The target was a kinase from Bacteroidota.

Target sequence: MVILVMGLPGSGKSYFARQLAALTGAEYINSDKVRRVMLEAATYSDKEKWMVYDEMLRMAVVAAGRDVVLDATFYTQALRMAFTRALEETGRVAFIEVVADEALIRERLRRPRRDSDANFEVYKEMKELWEPLSEPHLVLRSTNENIDSLLDQAMEYIHSEIYEQGTDR

Starting binder sequence: GFTKKEKDDLQIEMMTISHILYALILEFIKAVSSGGSSSSSSRKKMEKIIKKIIEVLEEKAKLIIKVLLKN

Backbone model:
Amino acid sequence: MVILVMGLPGSGKSYFARQLAALTGAEYINSDKVRRVMLEAATYSDKEKWMVYDEMLRMAVVAAGRDVVLDATFYTQALRMAFTRALEETGRVAFIEVVADEALIRERLRRPRRDSDANFEVYKEMKELWEPLSEPHLVLRSTNENIDSLLDQAMEYIHSEIYEQGTDR
Amino acid sequence: GFTKKEKDDLQIEMMTISHILYALILEFIKAVSSGGSSSSSSRKKMEKIIKKIIEVLEEKAKLIIKVLLKN
């Protein structure tokens, strides 16, 4: 199964996605890490953005037959459809959106781990570009204290996606 | 011409089609390589993959025509 974990900067998406991958034994593919490996000196152009999603999709295709967690914003309908179309023949694709209160996001983005160049201005830009999901999906609301609850909900959802869509009659 | 959004959407669509094609080619190679004993079910699977590849190539051609018709 391939799980697309999506959300705006500061939502807690990557912490959740990494924990989910560890819990399920899935391969974890993160857009920020892919960018660092592919791009010696990032210019953050639109071309670089598409190169990162291209490589993530290639990696997911190569991993066909294994469980995969993909961690990126996936902020447009076109991106989500691209991954669905390309991966649908290799297995099930499920969507999980991670959200958080804007006040919590602002606080998280105030103190960068250096590894986070994202600030609240980047969050606002991405929020303006964000297209609502139209496909069936799980929405998880991240707080600083609820990771175990989020993982429980995700595991129930994933099991439902595996068995209920495959049910006859 | 194209607006910035239209250019971005076209970029995504072109990249998507290329990856679908790549995925199908890898699936075909795996079917040929790991299907050690040839069988009619294995041959039919390979034929199905080839038909999908042709459909994806047709989709790519339509996208190219759409770009050429833009003035």

All structures here were modeled, and every effect on binding is an estimate that has not been tested by experiment.

## Step 1: Positions 15 and 59

The binder received M to R at position 15, in helix 1, and E to M at position 59, in helix 2. The starting design, which served as the baseline, could not be placed reliably on the target, so neither old residue had assignable contacts. Predicted binding was weaker, and both replacements were dropped. The variant's placement was also uncertain, leaving the decline unexplained.

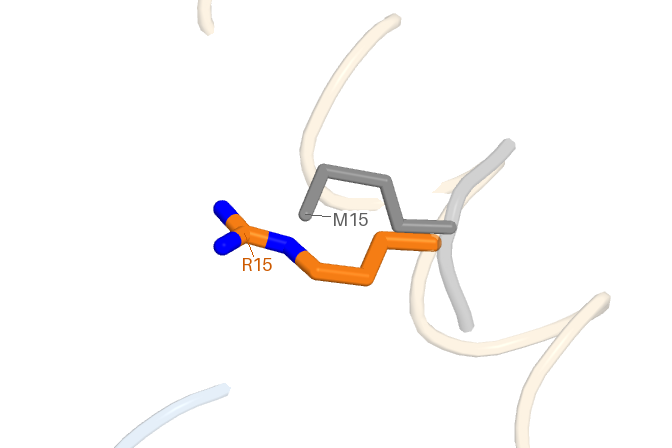
M to R at position 15, with the old binder laid onto the new pose and no target residue near enough to draw; close-ups show old side chains in gray, new ones in orange and target residues in blue. Dashes in these pictures mark polar contacts in a single prediction; a bond that most other predictions lack is treated as absent in the text.

## Step 2: Position 7

K to Y at position 7 exchanged a helix 1 lysine, whose partners were unknown, for an aromatic residue. Predicted binding hardly moved. No dependable pose emerged, and K7 stayed.

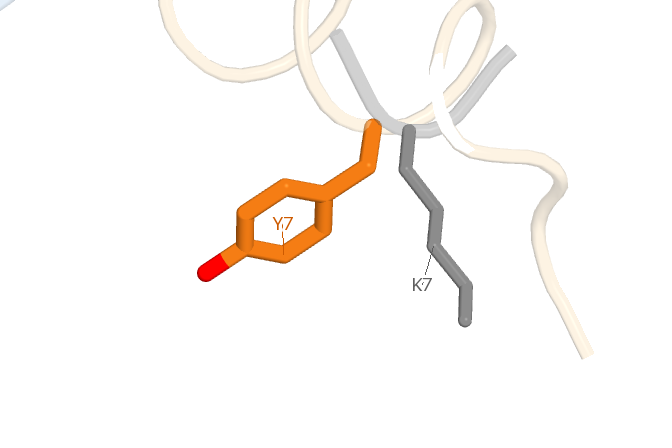
K to Y at position 7, with no target residue near enough to draw.

## Step 3: Positions 22 and 23

Y to A at position 22 removed a ring from helix 1, while A to V at position 23 added a little bulk beside it. Neither old residue had established contacts. The variant was about as good a predicted binder as the baseline. It too lacked a settled position and was set aside.

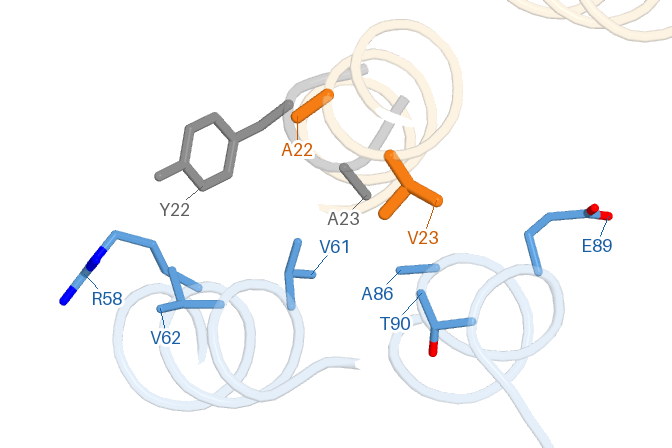
Y to A at position 22 and A to V at position 23, with target residues R58, V61, V62, A86, E89 and T90.

## Step 4: Position 8

D to E at position 8 lengthened an acidic helix 1 side chain that had no known partner. Predicted binding was essentially unchanged, so the baseline kept D8. The new glutamate did rest against target W50, perhaps thanks to its longer reach, but that contact brought no clear benefit.

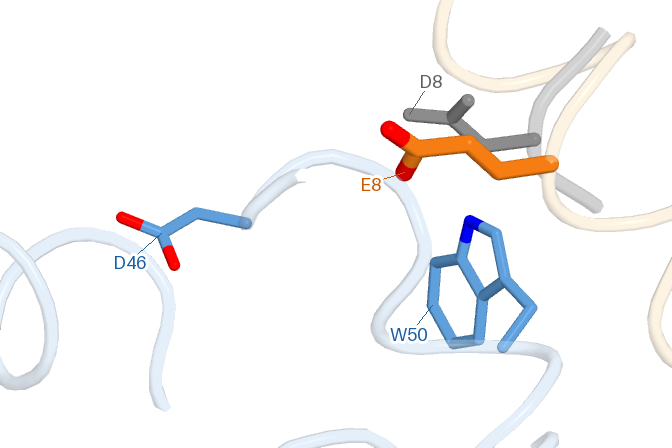
D to E at position 8, with target residues D46 and W50.

## Step 5: Position 15

M to Y at position 15 put a rigid ring in place of a flexible side chain whose contacts were undefined. This made a poorer predicted binder, and methionine remained. With no trustworthy pose, the structure offered no reason.

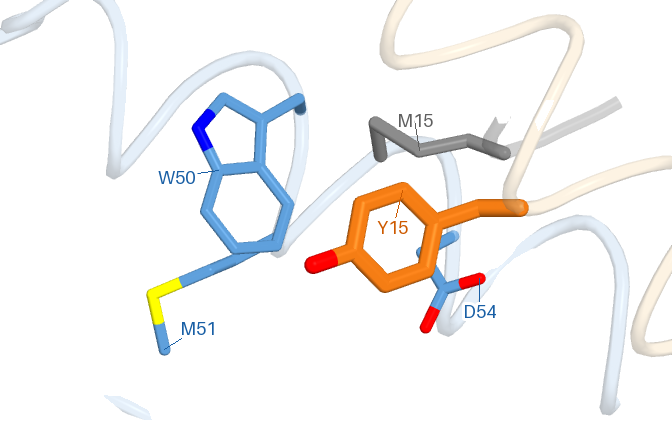
M to Y at position 15, with target residues W50, M51 and D54.

## Step 6: Position 19

In helix 1, H to Y at position 19 introduced a larger ring bearing a hydroxyl. What the histidine touched was unknown. Predicted binding stayed about level, the placement remained doubtful, and the replacement was not kept.

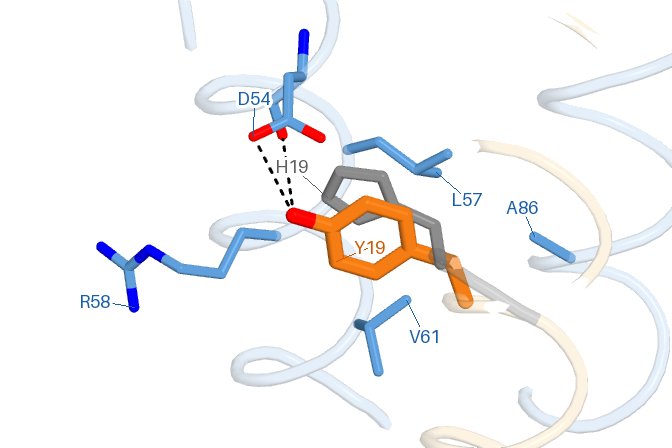
H to Y at position 19, with target residues D54, L57, R58, V61 and A86.

## Step 7: Position 19

H to F at position 19 swapped the same histidine for a nonpolar ring. The result was a comparable predicted binder, and H19 was retained. Neither larger ring had been enough to settle the binder on the target.

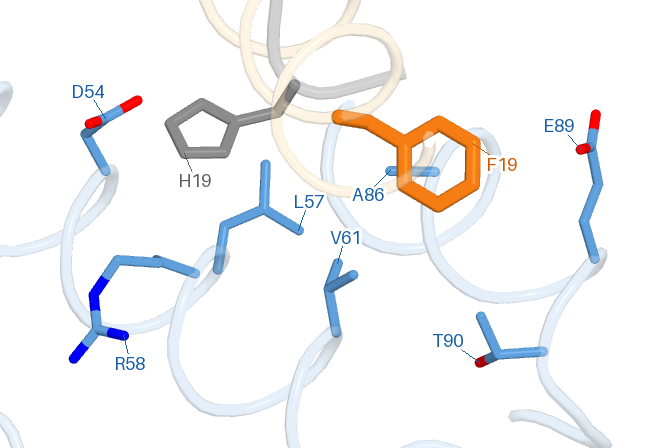
H to F at position 19, with target residues including D54, L57, R58 and V61.

## Step 8: Position 5

K to A at position 5 removed a positive charge, with no assignable partner, from the start of helix 1. It made little difference to predicted binding. The pose was still unresolved, and the baseline stood.

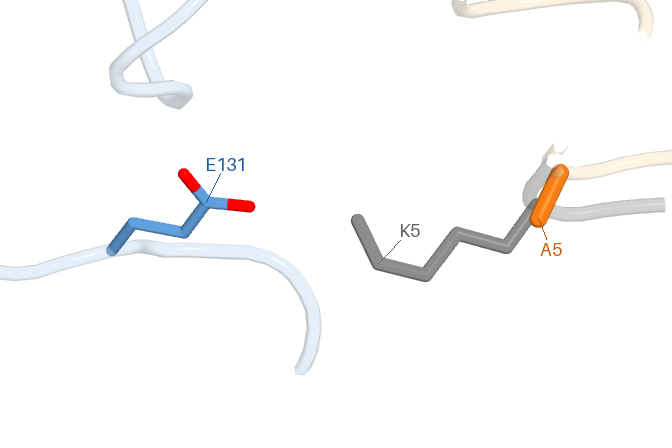
K to A at position 5, with target residue E131.

## Step 9: Position 26

L to I at position 26 moved a side-chain branch closer to the backbone of helix 1. The leucine had no defined contacts. Predicted binding was much the same, the isoleucine could not be placed reliably either, and L26 stayed.

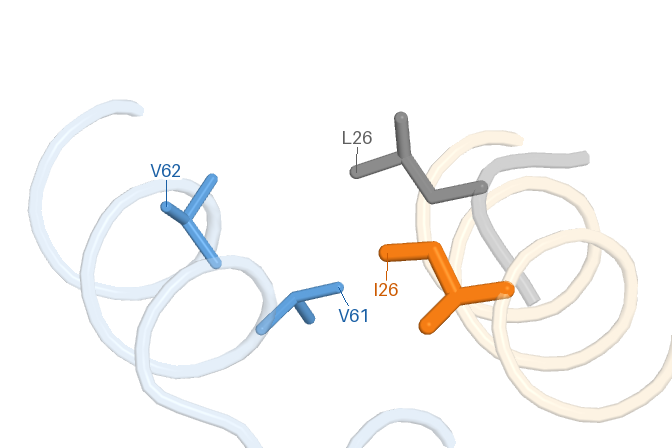
L to I at position 26, with target residues V61 and V62.

## Step 10: Positions 8 and 27

D to E at position 8 was combined with E to K at position 27, a charge reversal in helix 1. Neither old residue had known contacts. Predicted binding was stronger, and the variant became the baseline with both replacements.

The binder now had a defined pose, in which its K27 formed a salt bridge with target E89 and its E8 made no consistent contact. Since E8 alone had changed little in step 4, the gain pointed to K27, at least alongside E8. The reversal probably turned repulsion from target E89 into attraction.

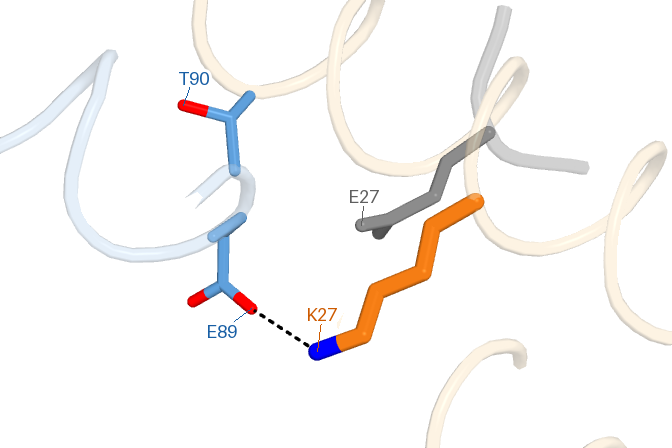
E to K at position 27, with target residues E89 and T90.

## Step 11: Position 15

M to E at position 15 placed a negative charge where methionine had lain against target D54. Predicted binding was far weaker, and the replacement was discarded. The defined pose disappeared, plausibly through repulsion from D54. Arginine (in a pair) and tyrosine had also fared poorly here, suggesting a broader preference for a flexible, nonpolar chain.

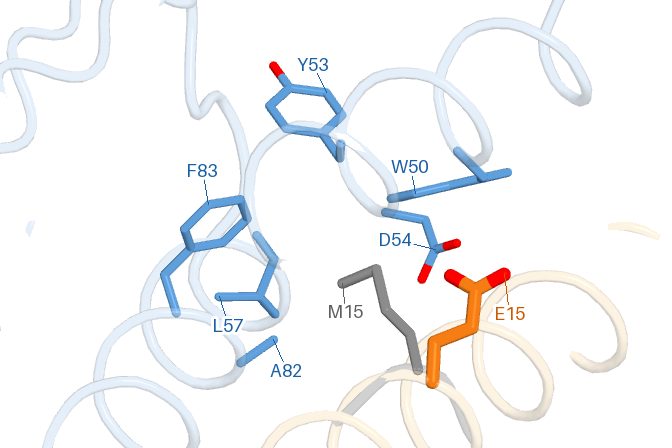
M to E at position 15, with the variant laid onto the earlier pose among target residues W50, Y53, D54, L57, A82 and F83.

## Step 12: Position 16

T to Y at position 16 enlarged a helix 1 residue that sat against target A82 and R85. The variant was a much poorer predicted binder and was dropped. It had no reliable pose, possibly because the ring could not fit between the binder and target helices.

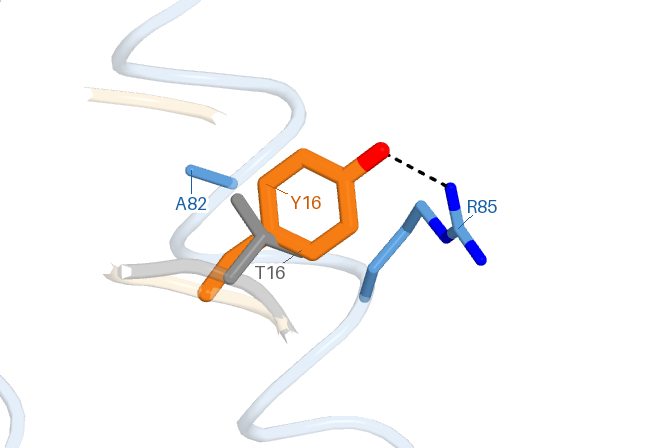
T to Y at position 16, with target residues A82 and R85.

## Step 13: Position 24

L to K at position 24 added a positive charge to helix 1, where leucine had touched target E89. Predicted binding weakened, so L24 was kept.

The lysine preserved that contact and formed a salt bridge with E89, while binder I12 reached target L79 and binder A23 reached E89. However, binder K27 and K52 lost their bridges to E89, and binder E59 lost its bridge to target R85. The new charge seemingly competed for a partner that was already taken.

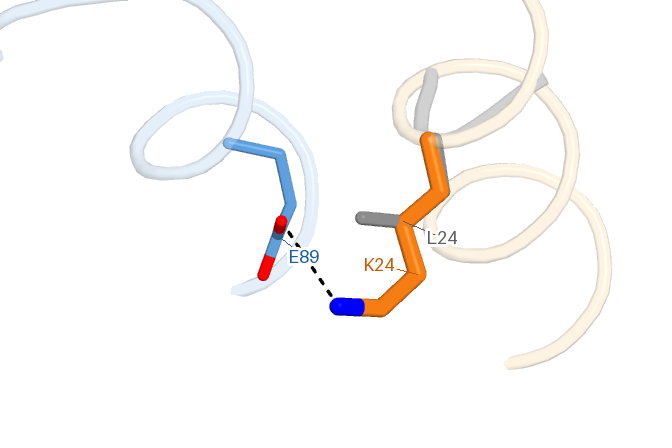
L to K at position 24, with target residue E89.

## Step 14: Positions 23 and 24

A to Q at position 23 came with L to M at position 24. The alanine had contacted target V61, and the leucine target E89. Predicted binding fell sharply, and neither replacement was kept. The binder lost its settled placement. Glutamine may have crowded a snug site, but its effect could not be separated from methionine's.

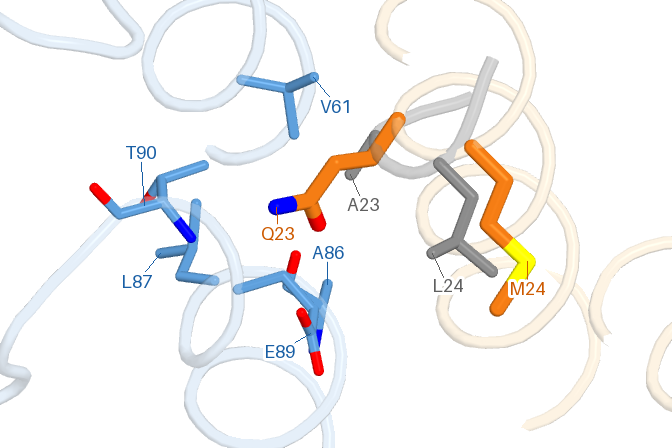
A to Q at position 23 and L to M at position 24, with target residues V61, A86, L87, E89 and T90.

## Step 15: Position 20

I to L at position 20 reshaped a helix 1 side chain that leaned on target R85 and A86. This gave a better predicted binder, which became the baseline.

The leucine lay along target R85, E88 and E89, and binder T16 gained contact with target A86. Charged side chains have nonpolar stems, and leucine, branching farther from the backbone, may have covered these better. It also generally suits a helix better than isoleucine.

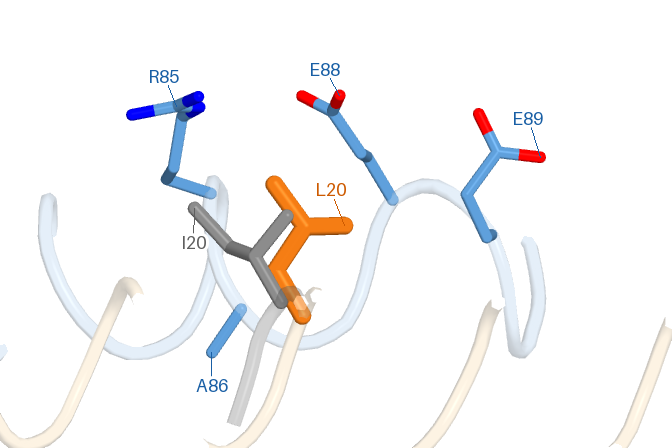
I to L at position 20, with target residues R85, A86, E88 and E89.

## Step 16: Positions 11 and 23

Helix 1 received Q to F at position 11 and A to N at position 23, where the old residues had touched target W50 and V61, respectively. Predicted binding was weaker, and the baseline held.

Both contacts survived, binder N23 hydrogen-bonded to the backbone of target A86, and binder K52 gained a salt bridge with target E88. Yet binder T16, L20 and Y22 parted from target A86, E89 and V62, respectively. Lost packing may have outweighed the polar gains, though neither replacement could be singled out.

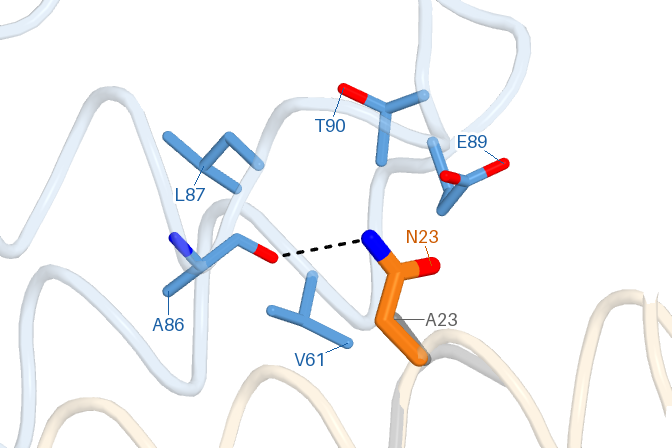
A to N at position 23, with target residues V61, A86, L87, E89 and T90.

## Step 17: Position 16

T to L at position 16 put a larger, nonpolar side chain where threonine met target A82, R85 and A86. The outcome was a far poorer predicted binder, which was not carried forward. The leucine still touched A82 and R85 but not A86, while binder L20 traded target E88 for A86. As with tyrosine, added bulk probably disturbed the fit of the helices.

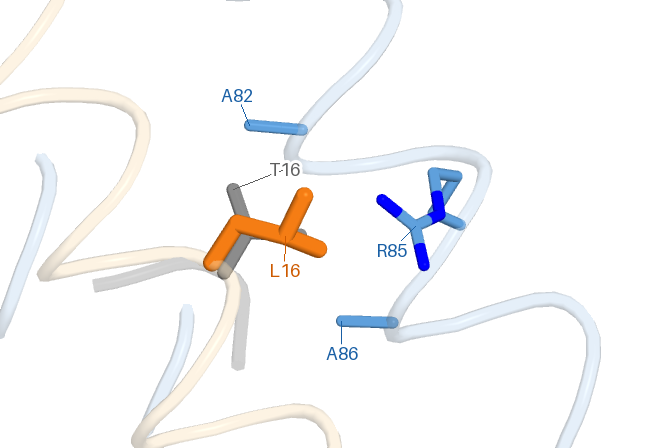
T to L at position 16, with target residues A82, R85 and A86.

## Step 18: Positions 11 and 26

Q to G at position 11 was paired with L to I at position 26. The glutamine had rested on target W50, and the leucine had only grazed target V61. Predicted binding declined, and both replacements were dropped.

The glycine made no lasting contact, the isoleucine still grazed V61, and binder K52 gained a salt bridge with target E88. Glycine may have cost packing or helix stability, but it was not tested alone, and isoleucine's neutral result in step 9 came from a different baseline.

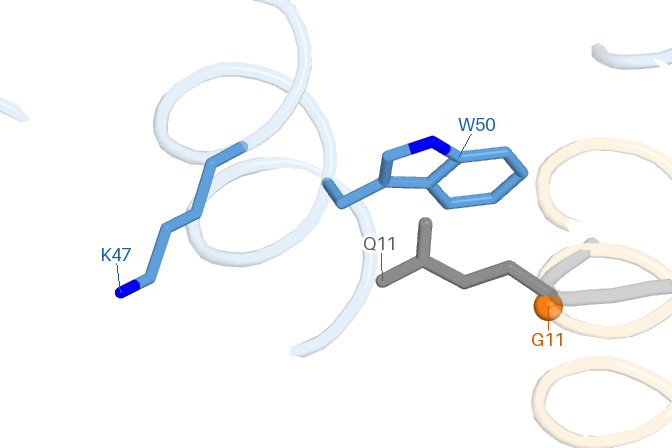
Q to G at position 11, with target residues K47 and W50.

## Step 19: Position 16

T to G at position 16 removed the side chain that had contacted target A82, R85 and A86. Predicted binding was far stronger, and this variant became the baseline.

The glycine only brushed A82 and A86. Elsewhere, binder K5 formed a salt bridge with target E131, and binder D9 and I12 reached target A78 and L79, respectively, although binder Q11 left target W50. Glycine usually destabilizes a helix, but here it probably let the helices draw closer, consistent with the large penalties for tyrosine and leucine.

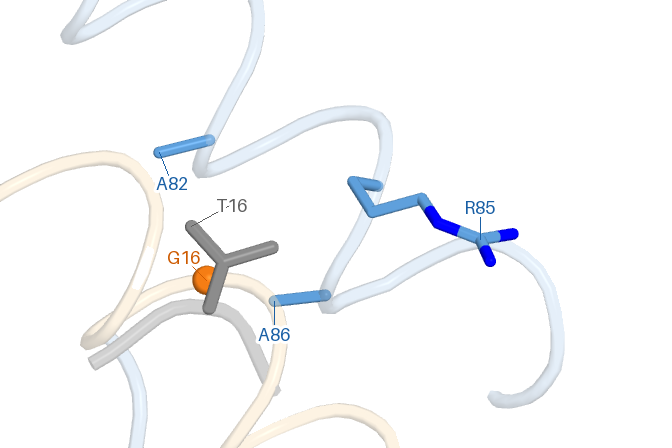
T to G at position 16, with target residues A82, R85 and A86.

## The resulting design

The best design came from step 19 and carried D to E at position 8, T to G at position 16, I to L at position 20 and E to K at position 27. It was a far better predicted binder than the start, with a confidently modeled interface.

Final sequence: GFTKKEKEDLQIEMMGISHLLYALILKFIKAVSSGGSSSSSSRKKMEKIIKKIIEVLEEKAKLIIKVLLKN

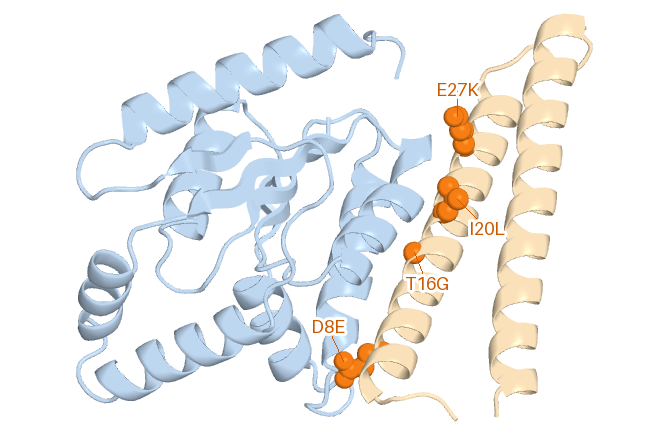
The whole final complex, with the target in pale blue, the binder in pale orange and side chains that differ from the start as orange spheres.

The predictions favored a binder whose helix 1 fitted closely against the target's helices. That meant minimal bulk at position 16, leucine at position 20 against target R85, A86, E88 and E89, and flexible, nonpolar methionine at position 15 against target Y53, D54 and L57. Small A23 on the binder met target V61, and binder L24 met target E89.

Other binder residues filled out the modeled interface, though their individual worth was not established. E8, D9 and I12 covered the target's W50, A78 and L79 patch, and Y22 lay on target V61 and V62. Binder H19 touched target L57 and R58 and hydrogen-bonded to the backbone of target D54.

Around this packing, the predictions favored complementary charges, most clearly lysine at position 27 for target E89. Binder K5, K52 and E59 paired with target E131, E88 and R85, respectively, although K52 also sat near the like-charged R85. The predictions disfavored bulk at position 16, a charge or ring at position 15, and a competing lysine at position 24. Less certainly, since the evidence came from paired replacements, they also disfavored larger polar residues at position 23 and replacing glutamine at position 11.